Engineer: The target is a UTRA domain-containing protein.
Target sequence: MREPTSSLQGEIRAFVLEKIVGGEWAPGARVPSETELVARFGTSRMTVHHALKALTAEGYLRRVKGLGTFVAPPRAHVLHARLTDVADEITERGGRHRTEVLDHDVRCASSTEAALFQLPPGERLLHARLLHFENDTPLQIEDRLIDPARVPGVEDLDPAAESYFAFLMGKVPYPAGRAVVRAVMPPMETRFLLRMGPEEPALEVERVTRAPDGAVLTVARLTYPGTRYVLSGEIAPPIGRGPDPVGDDE
Starting binder, the first reference: MIEVDLDPIPGAPPNVFRARLTLPDGETRDYIAWLEDGEVKVYVPPDQDLADGLIALILVKKIFS

Modelled complex:
Amino acid sequence: MREPTSSLQGEIRAFVLEKIVGGEWAPGARVPSETELVARFGTSRMTVHHALKALTAEGYLRRVKGLGTFVAPPRAHVLHARLTDVADEITERGGRHRTEVLDHDVRCASSTEAALFQLPPGERLLHARLLHFENDTPLQIEDRLIDPARVPGVEDLDPAAESYFAFLMGKVPYPAGRAVVRAVMPPMETRFLLRMGPEEPALEVERVTRAPDGAVLTVARLTYPGTRYVLSGEIAPPIGRGPDPVGDDE
Amino acid sequence: MIEVDLDPIPGAPPNVFRARLTLPDGETRDYIAWLEDGEVKVYVPPDQDLADGLIALILVKKIFS
């Protein structure tokens, strides 16, 4: 985990960015002085100086000699996406989603599985393996481990009726985590389940979801035929863009 | 391999995170990400490539899927 000496600089950075992103400080607005920020955060002038200098180098701020530090001109973007699971993705594009449950059982973790959860060997985990279909064509295998001690009620969930994503989001506000995407050549069982050719690659997304205290709640591996799935997103208009001035935008 | 790590920021509201994107060449990009009204949002600094920011958003979204 990251250690505290950089955390005061990180706190100042987060404060400034929150004011910019939230719109309280519009492009061109004056940022509080180093003296004001020293007083606010109870820290050294050097710590504040480094935070503002880094933000300036990153393009969030602009220093004007003799006048102060200002919010940089509007070319920043806030990108956004709805939180959706594979069922939502399928139905949003007009497809029919269904789930086949291949495995759903609570059993003792292997040593490798326990290590993923930072648990003693032999602790119990919920194991789930789901095959998701779009219009009766397989699209995704979801391999999931869940710590049922951390997600009360999950052992009784019917994953054909309710997604683990929806259940988890209802139980744990603001989870943290990690996601890794890679191309893989999956084993024969996966190819059979997903109706893949022998040389067809898969897209694999591995993720770890953690509670705010750092404890691992769930680990998942999502496998998609590379010819049937794309990770994509949309770009929103840039933040800080003022009213459309005649003839000099865009 | 492309990776994102989503971590809480000490002292920030609990719905605000640092998103660290790791690119295939090992370079990293840090973004402010947050959850609001059933959406995930990522702030892309003016001096950074929008495509990298979009990749970070897509992967952060997958943490919750």
């Amino acid at each position: 985990m990251r250690e505290p000496t950089s955390s005061l600089q990180g706190e100042i950075r987060a404060f400034v960015l929150e004011k910019i992103v939230g719109g309280e400080w519009a492009p061109g607005a004056r940022v509080p002085s180093e003296t004001e920020l020293v007083a606010r955060f109870g820290t050294s002038r050097m710590t504040v100086h480094h935070a503002l200098k880094a933000l300036t180098a990153e393009g969030y701020l602009r220093r004007v000699k003799g006048l102060g530090t200002f919010v940089a001109p509007p070319r920043a973007h806030v990108l956004h996406a709805r939180l959706t699971d594979v069922a939502d993705e399928i139905t949003e594009r007009g497809g029919r989603h269904r789930t086949e449950v291949l495995d759903h059982d609570v059993r003792c973790a292997s040593s490798t599985e326990a290590a993923l959860f930072q648990l003693p060997p032999g602790e119990r985990l919920l194991h789930a393996r789901l095959l998701h279909f779009e219009n009766d064509t397989p699209l995704q295998i979801e391999d999931r481990l869940i710590d049922p001690a951390r997600v009360p009620g999950v052992e009784d969930l019917d994953p054909a009726a309710e997604s683990y994503f929806a259940f988890l989001m209802g139980k744990v506000p603001y989870p943290a985590g990690r996601a890794v995407v890679r191309a893989v050549m999956p084993p024969m069982e996966t190819r059979f389940l997903l109706r893949m050719g022998p040389e067809e690659p898969a897209l694999e997304v591995e993720r770890v979801t953690r509670a705010p205290d750092g404890a691992v709640l769930t680990v998942a591996r999502l496998t998609y035929p590379g010819t049937r799935y794309v990770l994509s997103g949309e770009i929103a208009p840039p933040i800080g863009r003022g009213p459309d001035p005649v003839g000099d935008d865009e | 391999m492309i990776e994102v790590d989503l971590d809480p920021i000490p002292g920030a509201p609990p719905n605000v995170f640092r998103a660290r994107l790791t690119l295939p060449d090992g370079e990293t990009r840090d973004y402010i990400a947050w959850l609001e009204d059933g959406e995930v949002k990522v702030y892309v600094p003016p001096d950074q490539d929008l495509a990298d920011g979009l990749i970070a958003l897509i992967l952060v979204k997958k943490i919750f899927s």
Everything said here about structure and binding is a computed prediction from a structural model, plausible but not confirmed by experiment. How is binding affected by F17L? Phe17, on the binder's second strand, lies against the target's Tyr174, Pro175 and Ala176.

Analyst: It isn't, really; predicted binding is about the same, so the reference stays. Leu17 keeps only a light touch on Pro175. The lost contacts suggest that the aromatic ring was contributing little there.

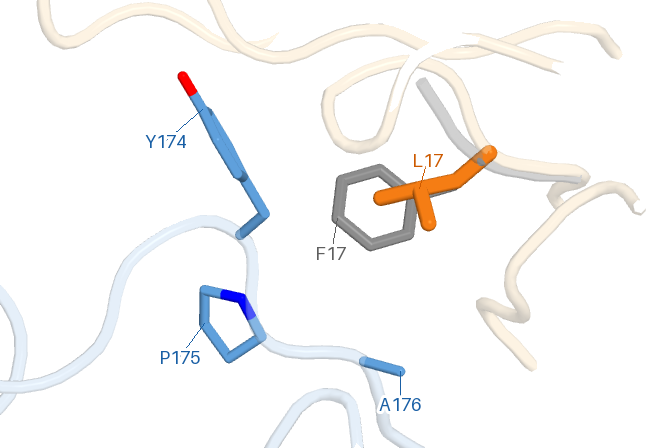
Close-up of F17L with target residues Tyr174, Pro175 and Ala176; the old side chain is gray, the new one orange and the target blue. Here and below, any dashes link polar atoms that lie close in one sampled model; only those that persist from model to model count as bonds in the text.

Engineer: Does L6Y/S65Q do anything to binding at all? Leu6, on the first strand, pairs backbone to backbone with the target's Gly177. Ser65, at the chain's end, makes a backbone hydrogen bond to Arg207.

Analyst: Yes, the model expects it to strengthen binding, and both edits enter the reference. Tyr6 keeps the Gly177 pairing. The Gln65 side chain hydrogen-bonds to Glu89 and to the backbone of Thr84, while its own backbone bonds to Arg144 and Arg207. Most new contacts are at 65, probably because glutamine is longer and still polar, but the two edits were not tested apart.

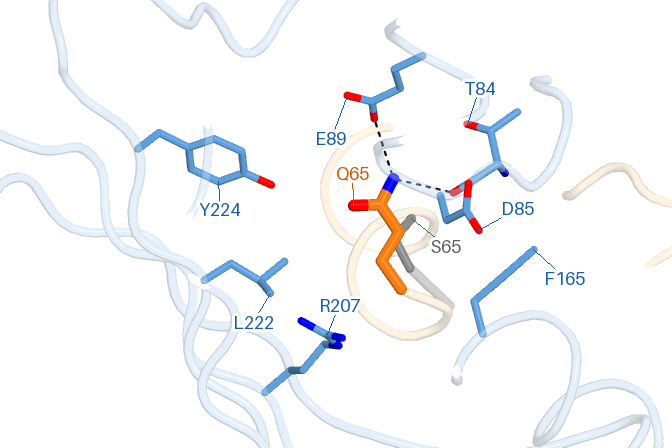
Close-up of S65Q with target residues Thr84, Asp85, Glu89, Phe165, Arg207, Leu222 and Tyr224.

Engineer: Does the P14S candidate show enhanced affinity over the reference? Pro14 sits in a loop against the target's Tyr174.

Analyst: No, its predicted affinity is comparable, and the reference stands. Ser14 still rests on Tyr174, so one small side chain seems to do there as well as the other.

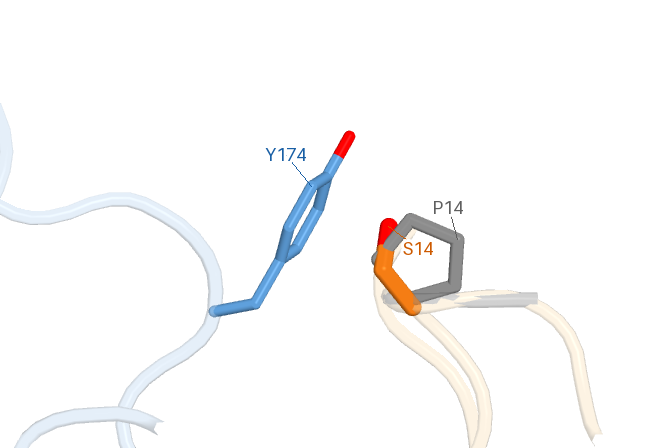
Close-up of P14S with target residue Tyr174.

Engineer: Would P46R hurt the binder's grip on the target? Pro46, in the loop before the helix, touches the target's Pro74, Arg75 and Ala76.

Analyst: Yes, binding is predicted to weaken, so Pro46 stays. Arg46 still meets Pro74 and Arg75, and even gains a backbone pairing with Arg75, but it loses Ala76. Placing a second positive charge beside Arg75 is a likely cost.

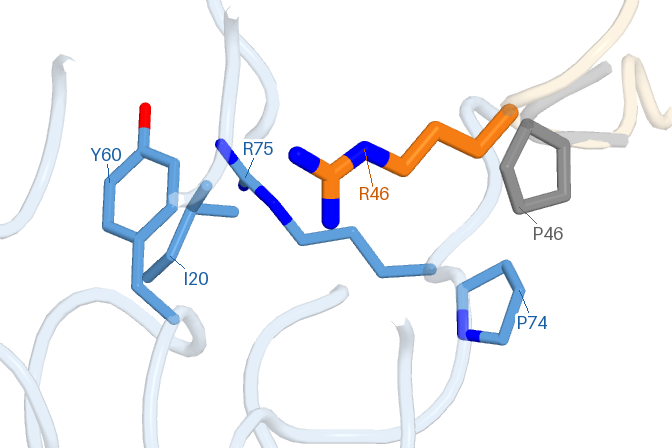
Close-up of P46R with target residues Ile20, Tyr60, Pro74 and Arg75, the old binder laid onto the new pose.

Engineer: Is the L50F candidate expected to bind more tightly or more loosely than the reference? Leu50, early in the helix, nestles among the target's Val21, His77, Leu79 and Ile235.

Analyst: Much more loosely, by the prediction, and Leu50 is kept. Phe50 still reaches His77, Leu79 and Ile235 but loses Val21, and farther along the helix Ile63 lets go of Ala179. The bulkier ring may simply not fit in leucine's place.

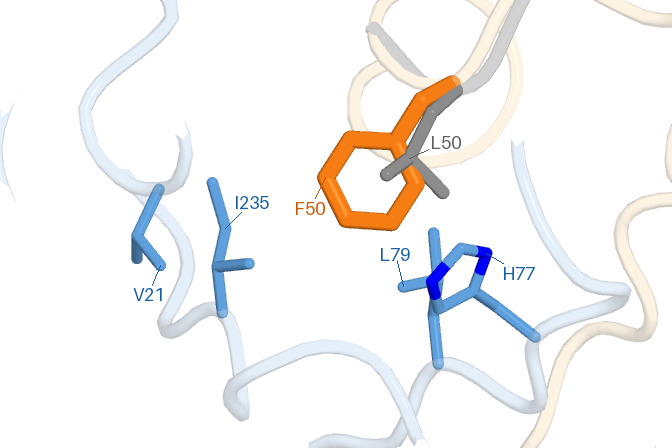
Close-up of L50F with target residues Val21, His77, Leu79 and Ile235.

Engineer: What does I2E/L57K do to the strength of the complex? Ile2 pairs through its backbone with the target's Val181 on the first strand. Leu57, mid-helix, covers Leu79, His80 and Ala81.

Analyst: It is predicted to weaken it severely, and the reference is unchanged. The model finds no placement it trusts, so there are no new contacts to read. Both edits swap a greasy side chain for a charged one, which probably suits Leu57's surroundings badly, though the pair can't be separated.

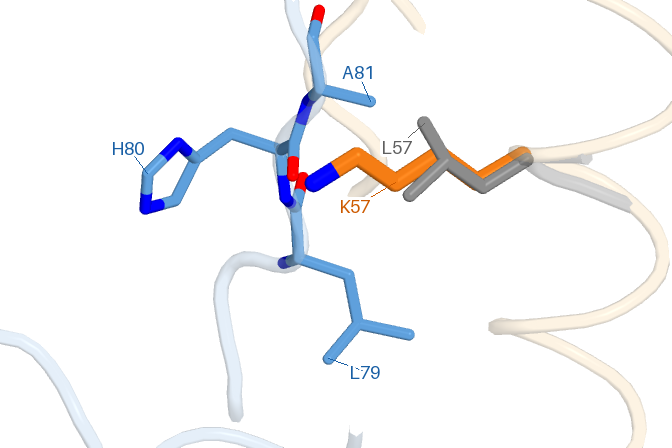
Close-up of L57K with target residues Leu79, His80 and Ala81, the variant laid onto the earlier design's pose.

Engineer: How is binding affected by L35A/I58R? Leu35, on the third strand, leans on the target's Tyr174. Ile58, in the helix, meets Leu231, Ser232 and Gly233.

Analyst: Very negatively, according to the model, and neither edit is kept. Again the binder has no reliable predicted position. Ala35 offers less surface and Arg58 puts a charge where a greasy side chain sat; either could contribute, and the result doesn't say which.

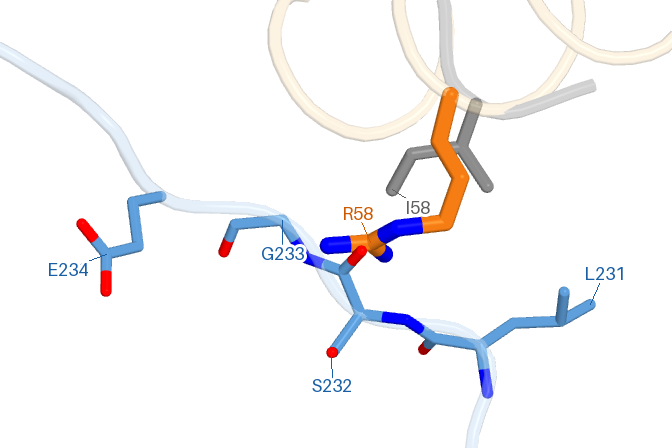
Close-up of I58R with target residues Leu231, Ser232, Gly233 and Glu234, the variant laid onto the earlier design's pose.

Engineer: Does E3P do anything to binding at all? Glu3, on the first strand, forms a salt bridge with the target's Arg178 and also touches Val180.

Analyst: Yes, it is predicted to weaken it greatly, so Glu3 remains. Pro3 still touches Arg178, but the salt bridge and the Val180 contact are gone; neighboring Val4 gains a contact with Ala179. Losing the negative charge opposite Arg178 is a likely part of the cost.

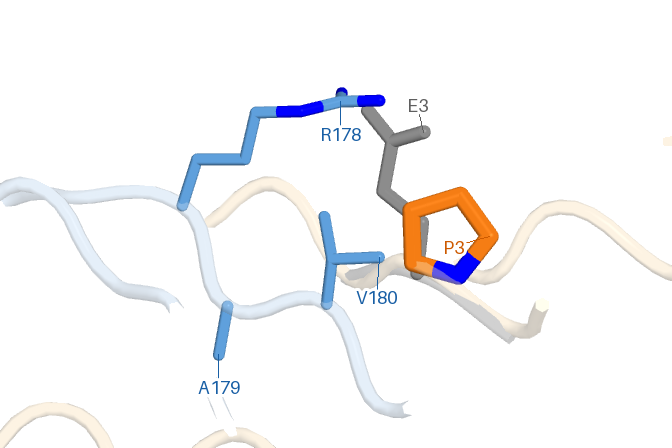
Close-up of E3P with target residues Arg178, Ala179 and Val180.

Engineer: Does the F17H candidate show enhanced affinity over the reference? Phe17 still lies against the target's Tyr174, Pro175 and Ala176.

Analyst: Yes, predicted affinity is enhanced, and His17 joins the reference. It keeps Tyr174 and Ala176, and its side chain hydrogen-bonds to the backbone of Pro175. That bond is the likely gain, since neither phenylalanine nor leucine has a polar group to make it.

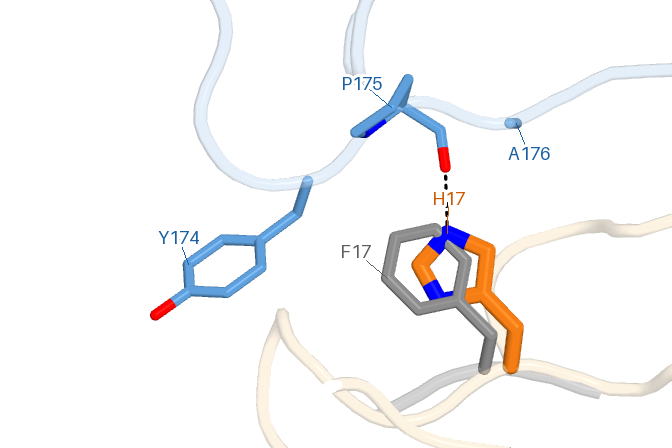
Close-up of F17H with target residues Tyr174, Pro175 and Ala176.

Engineer: Would E39D/L50F hurt the binder's grip? Glu39, on the fourth strand, hydrogen-bonds to the target's His80 and touches Ala81 and Arg82. Leu50 now lies on His77 and Ile235.

Analyst: Yes, weaker binding is predicted, and the reference holds. Asp39 gives up His80 but forms a salt bridge with Arg82. Phe50 trades Ile235 for Leu79, and Met1 loses Arg182. L50F alone was already unfavorable, so it may explain the loss; what Asp39 does by itself stays open.

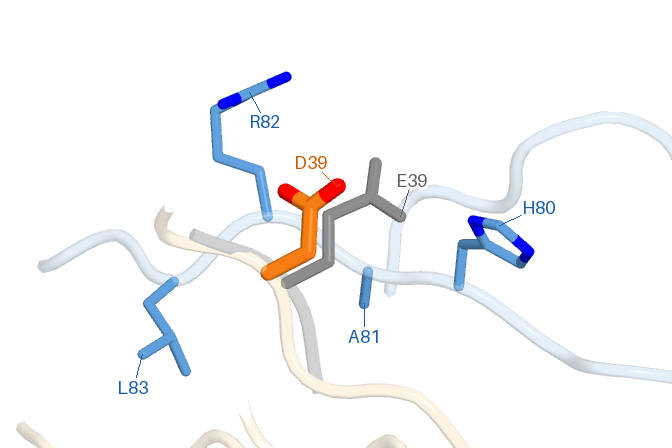
Close-up of E39D with target residues His80, Ala81, Arg82 and Leu83.

Engineer: Is L50H/F64V predicted to bind more tightly or more loosely than the reference? Leu50 touches the target's His77 and Ile235. Phe64, at the helix's end, fills a pocket of Leu83, Phe165, Met169 and Pro175.

Analyst: Far more loosely, so both original residues stay. His50 has only faint contact with Leu79 and Ile235, and Val64 keeps Leu83 and Pro175 but not Phe165 or Met169. Valine is probably too small to fill that pocket, though the edits share the blame. Gln65 also loses its bond to Glu89.

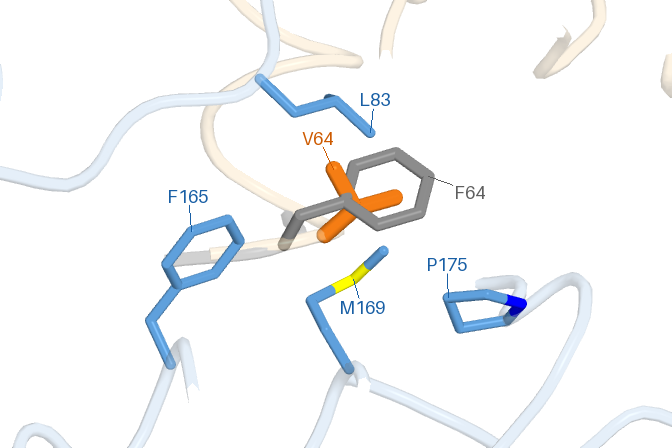
Close-up of F64V with target residues Leu83, Phe165, Met169 and Pro175.

Engineer: What does L50F/K61E do to the strength of the complex? Leu50 is on His77 and Ile235 as before. Lys61, late in the helix, hydrogen-bonds to the target's Thr84 and touches Ala81.

Analyst: It is expected to weaken it greatly, and the reference stays. Phe50 holds the same two residues, and Glu61 still bonds to Thr84, but it brings a negative charge close to the target's Glu89. That repulsion may add to the penalty already seen with L50F.

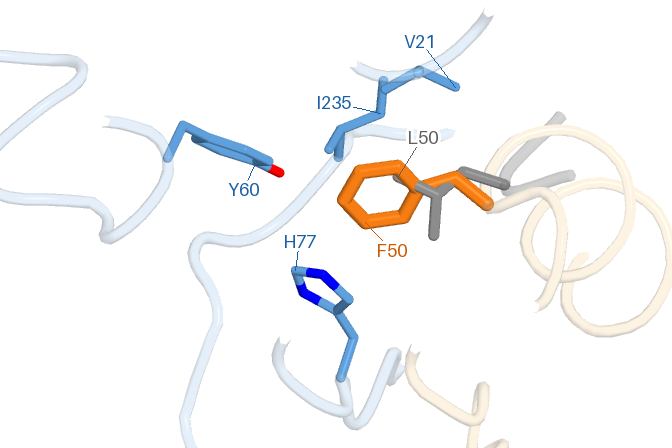
Close-up of L50F with target residues Val21, Tyr60, His77 and Ile235.

Engineer: How is binding affected by K41R/I63L? Lys41, on the fourth strand, touches the target's Val78 and His80. Ile63, in the helix, lies on Gly177 and Arg178 and makes a backbone hydrogen bond to Thr209.

Analyst: It isn't, noticeably; the prediction is about level, and neither edit is carried forward. Arg41 repeats lysine's contacts, as a like-charged replacement might. Leu63 loses the Thr209 bond but adds Ala179 and Arg207. Asp7's salt bridge with Arg210 also disappears, with no clear net cost.

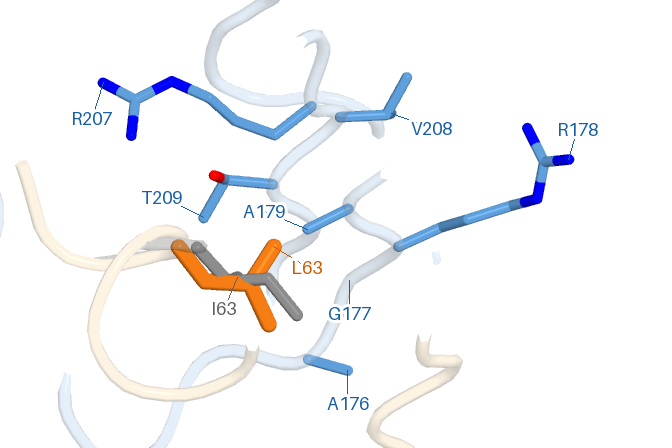
Close-up of I63L with target residues Ala176, Gly177, Arg178, Ala179, Arg207, Val208 and Thr209.

Engineer: Does Y6R/L50F do anything to binding at all? Tyr6 touches the target's Ala176 and pairs through its backbone with Gly177. Leu50 is still on His77 and Ile235.

Analyst: Yes, a large weakening is predicted, and the reference is unchanged. The model can't place this binder with confidence, so the contacts don't explain the result. L50F alone was already costly; whether Arg6 adds to that is unknown.

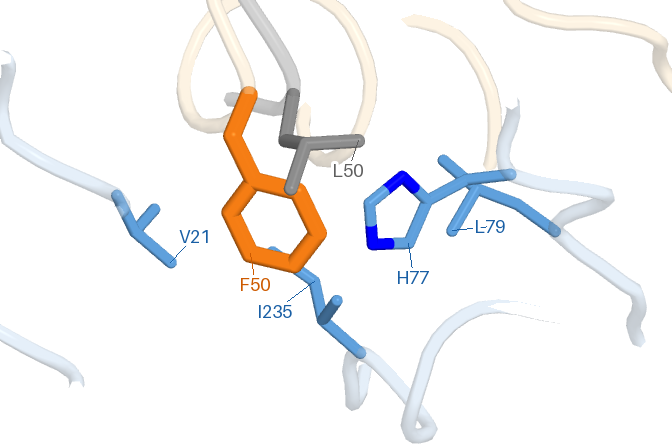
Close-up of L50F with target residues Val21, His77, Leu79 and Ile235, the variant laid onto the earlier design's pose.

Engineer: Does the L54F/I63Y candidate show enhanced affinity over the reference? Leu54, mid-helix, touches the target's Gly233 and Ile235. Ile63 has the contacts just described.

Analyst: No, predicted affinity is greatly diminished, and both edits are dropped. No dependable pose emerges. Both new side chains are larger and aromatic, so crowding is a reasonable guess, but which one matters more is unclear.

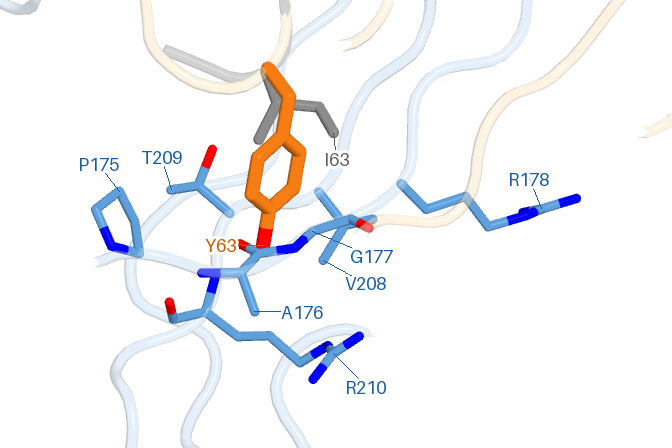
Close-up of I63Y with target residues Pro175, Ala176, Gly177, Arg178, Val208, Thr209 and Arg210, the variant laid onto the earlier design's pose.

Engineer: Would V40Q/L54N hurt the binder's grip? Val40, on the fourth strand, pairs through its backbone with the target's Ala81 and touches Leu83. Leu54 is on Gly233 and Ile235.

Analyst: Yes, badly, by the prediction, so the reference stays. The model is again unsure where the binder sits. Each edit replaces a greasy side chain with a polar one, a probable mismatch beside Leu83 and Ile235, but their effects can't be split.

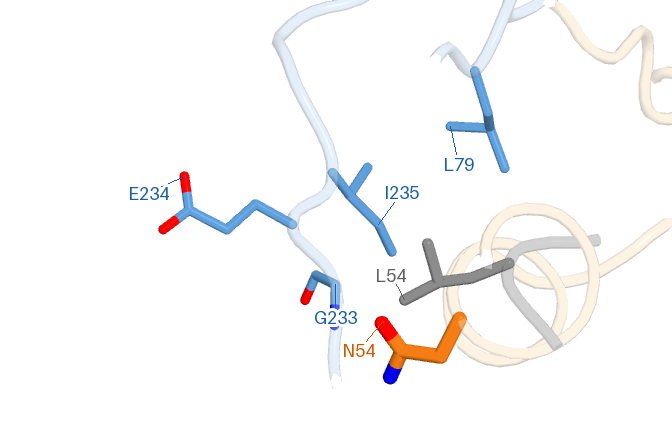
Close-up of L54N with target residues Leu79, Gly233, Glu234 and Ile235, the variant laid onto the earlier design's pose.

Engineer: Is P45E/K62I predicted to bind more tightly or more loosely than the reference? Pro45, in the loop before the helix, has no steady contact with the target. Lys62, late in the helix, has a salt bridge with Glu89, hydrogen bonds to Tyr224 and Tyr229, a contact with Val205 and a backbone bond to Arg207.

Analyst: More tightly, and both edits enter the reference. Glu45 only grazes Ala76. Ile62 gives up lysine's polar side-chain contacts but keeps Val205 and the backbone bond, and rests on Leu231. A greasy side chain may suit Val205 and Leu231 better, while Lys61 now forms a salt bridge with Glu89. Still, the pair was tested only together.

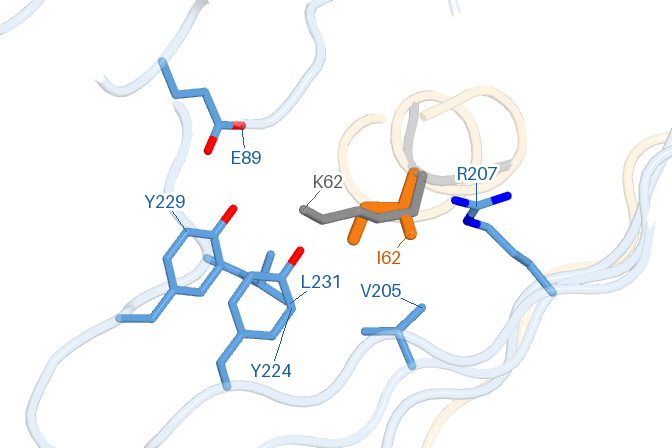
Close-up of K62I with target residues Glu89, Val205, Arg207, Tyr224, Tyr229 and Leu231.

Engineer: What does L50P/L57I do to the strength of the complex? Leu50 now touches Val21, His77, Leu79 and Ile235 on the target, and Leu57 covers Leu79, His80 and Ala81.

Analyst: It is predicted to weaken it greatly, so both leucines stay. Pro50 keeps only Ile235, while Ile57 keeps all three of its contacts. Proline tends to disrupt helices, which makes it the likelier culprit, though the pairing leaves some doubt.

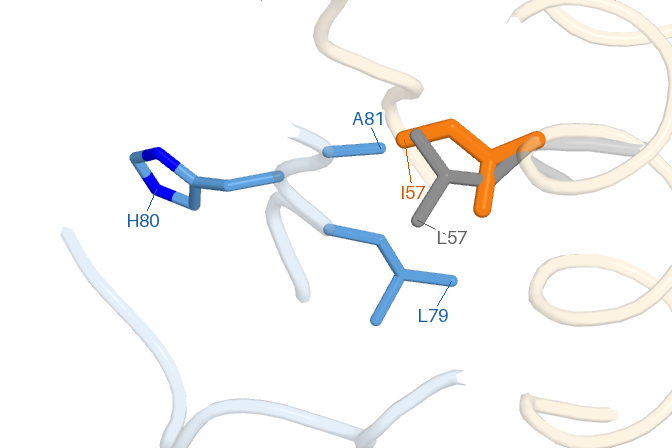
Close-up of L57I with target residues Leu79, His80 and Ala81.

Engineer: Which design ends up as the overall best?

Analyst: The reference carrying L6Y, S65Q, F17H, P45E and K62I. It is predicted to bind far better than the starting design.
Final sequence: MIEVDYDPIPGAPPNVHRARLTLPDGETRDYIAWLEDGEVKVYVEPDQDLADGLIALILVKIIFQ

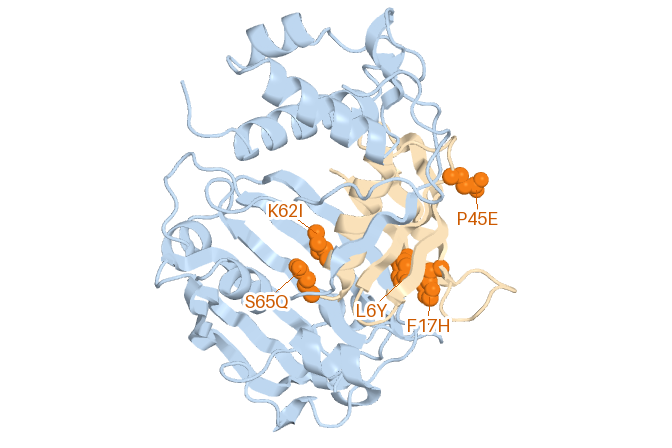
The whole final complex, with the target pale blue, the binder pale orange and the side chains that differ from the start shown as orange spheres.

Engineer: What does this target want from a binder?

Analyst: The predictions favor two binder strands paired along the target's own: residues 2 to 6 against Gly177 to Val181, and 38 to 44 against His77 to Leu83. Acids at 3 and 5 face Arg178, and losing the one at 3 is costly.

The helix should show the target a greasy face. Leucine is the best choice tried at 50: phenylalanine fails there even alone, and histidine and proline fail in pairs. Leucine at 54 and 57, isoleucine at 58 and phenylalanine at 64 also look worth keeping, though their replacements were only tested alongside other edits. Position 63 seems to accept isoleucine or leucine; tyrosine appeared only in a failed pair.

Near the helix's end, isoleucine at 62, a positive charge at 61 facing Glu89 and a glutamine at 65 are favored, with the same caution about paired edits. At 17, a side chain that can hydrogen-bond to the backbone of Pro175 is preferred, while 14 is tolerant. Best avoided are a positive charge at 46, beside Arg75, and, more tentatively, charged or polar side chains on the helix's greasy face.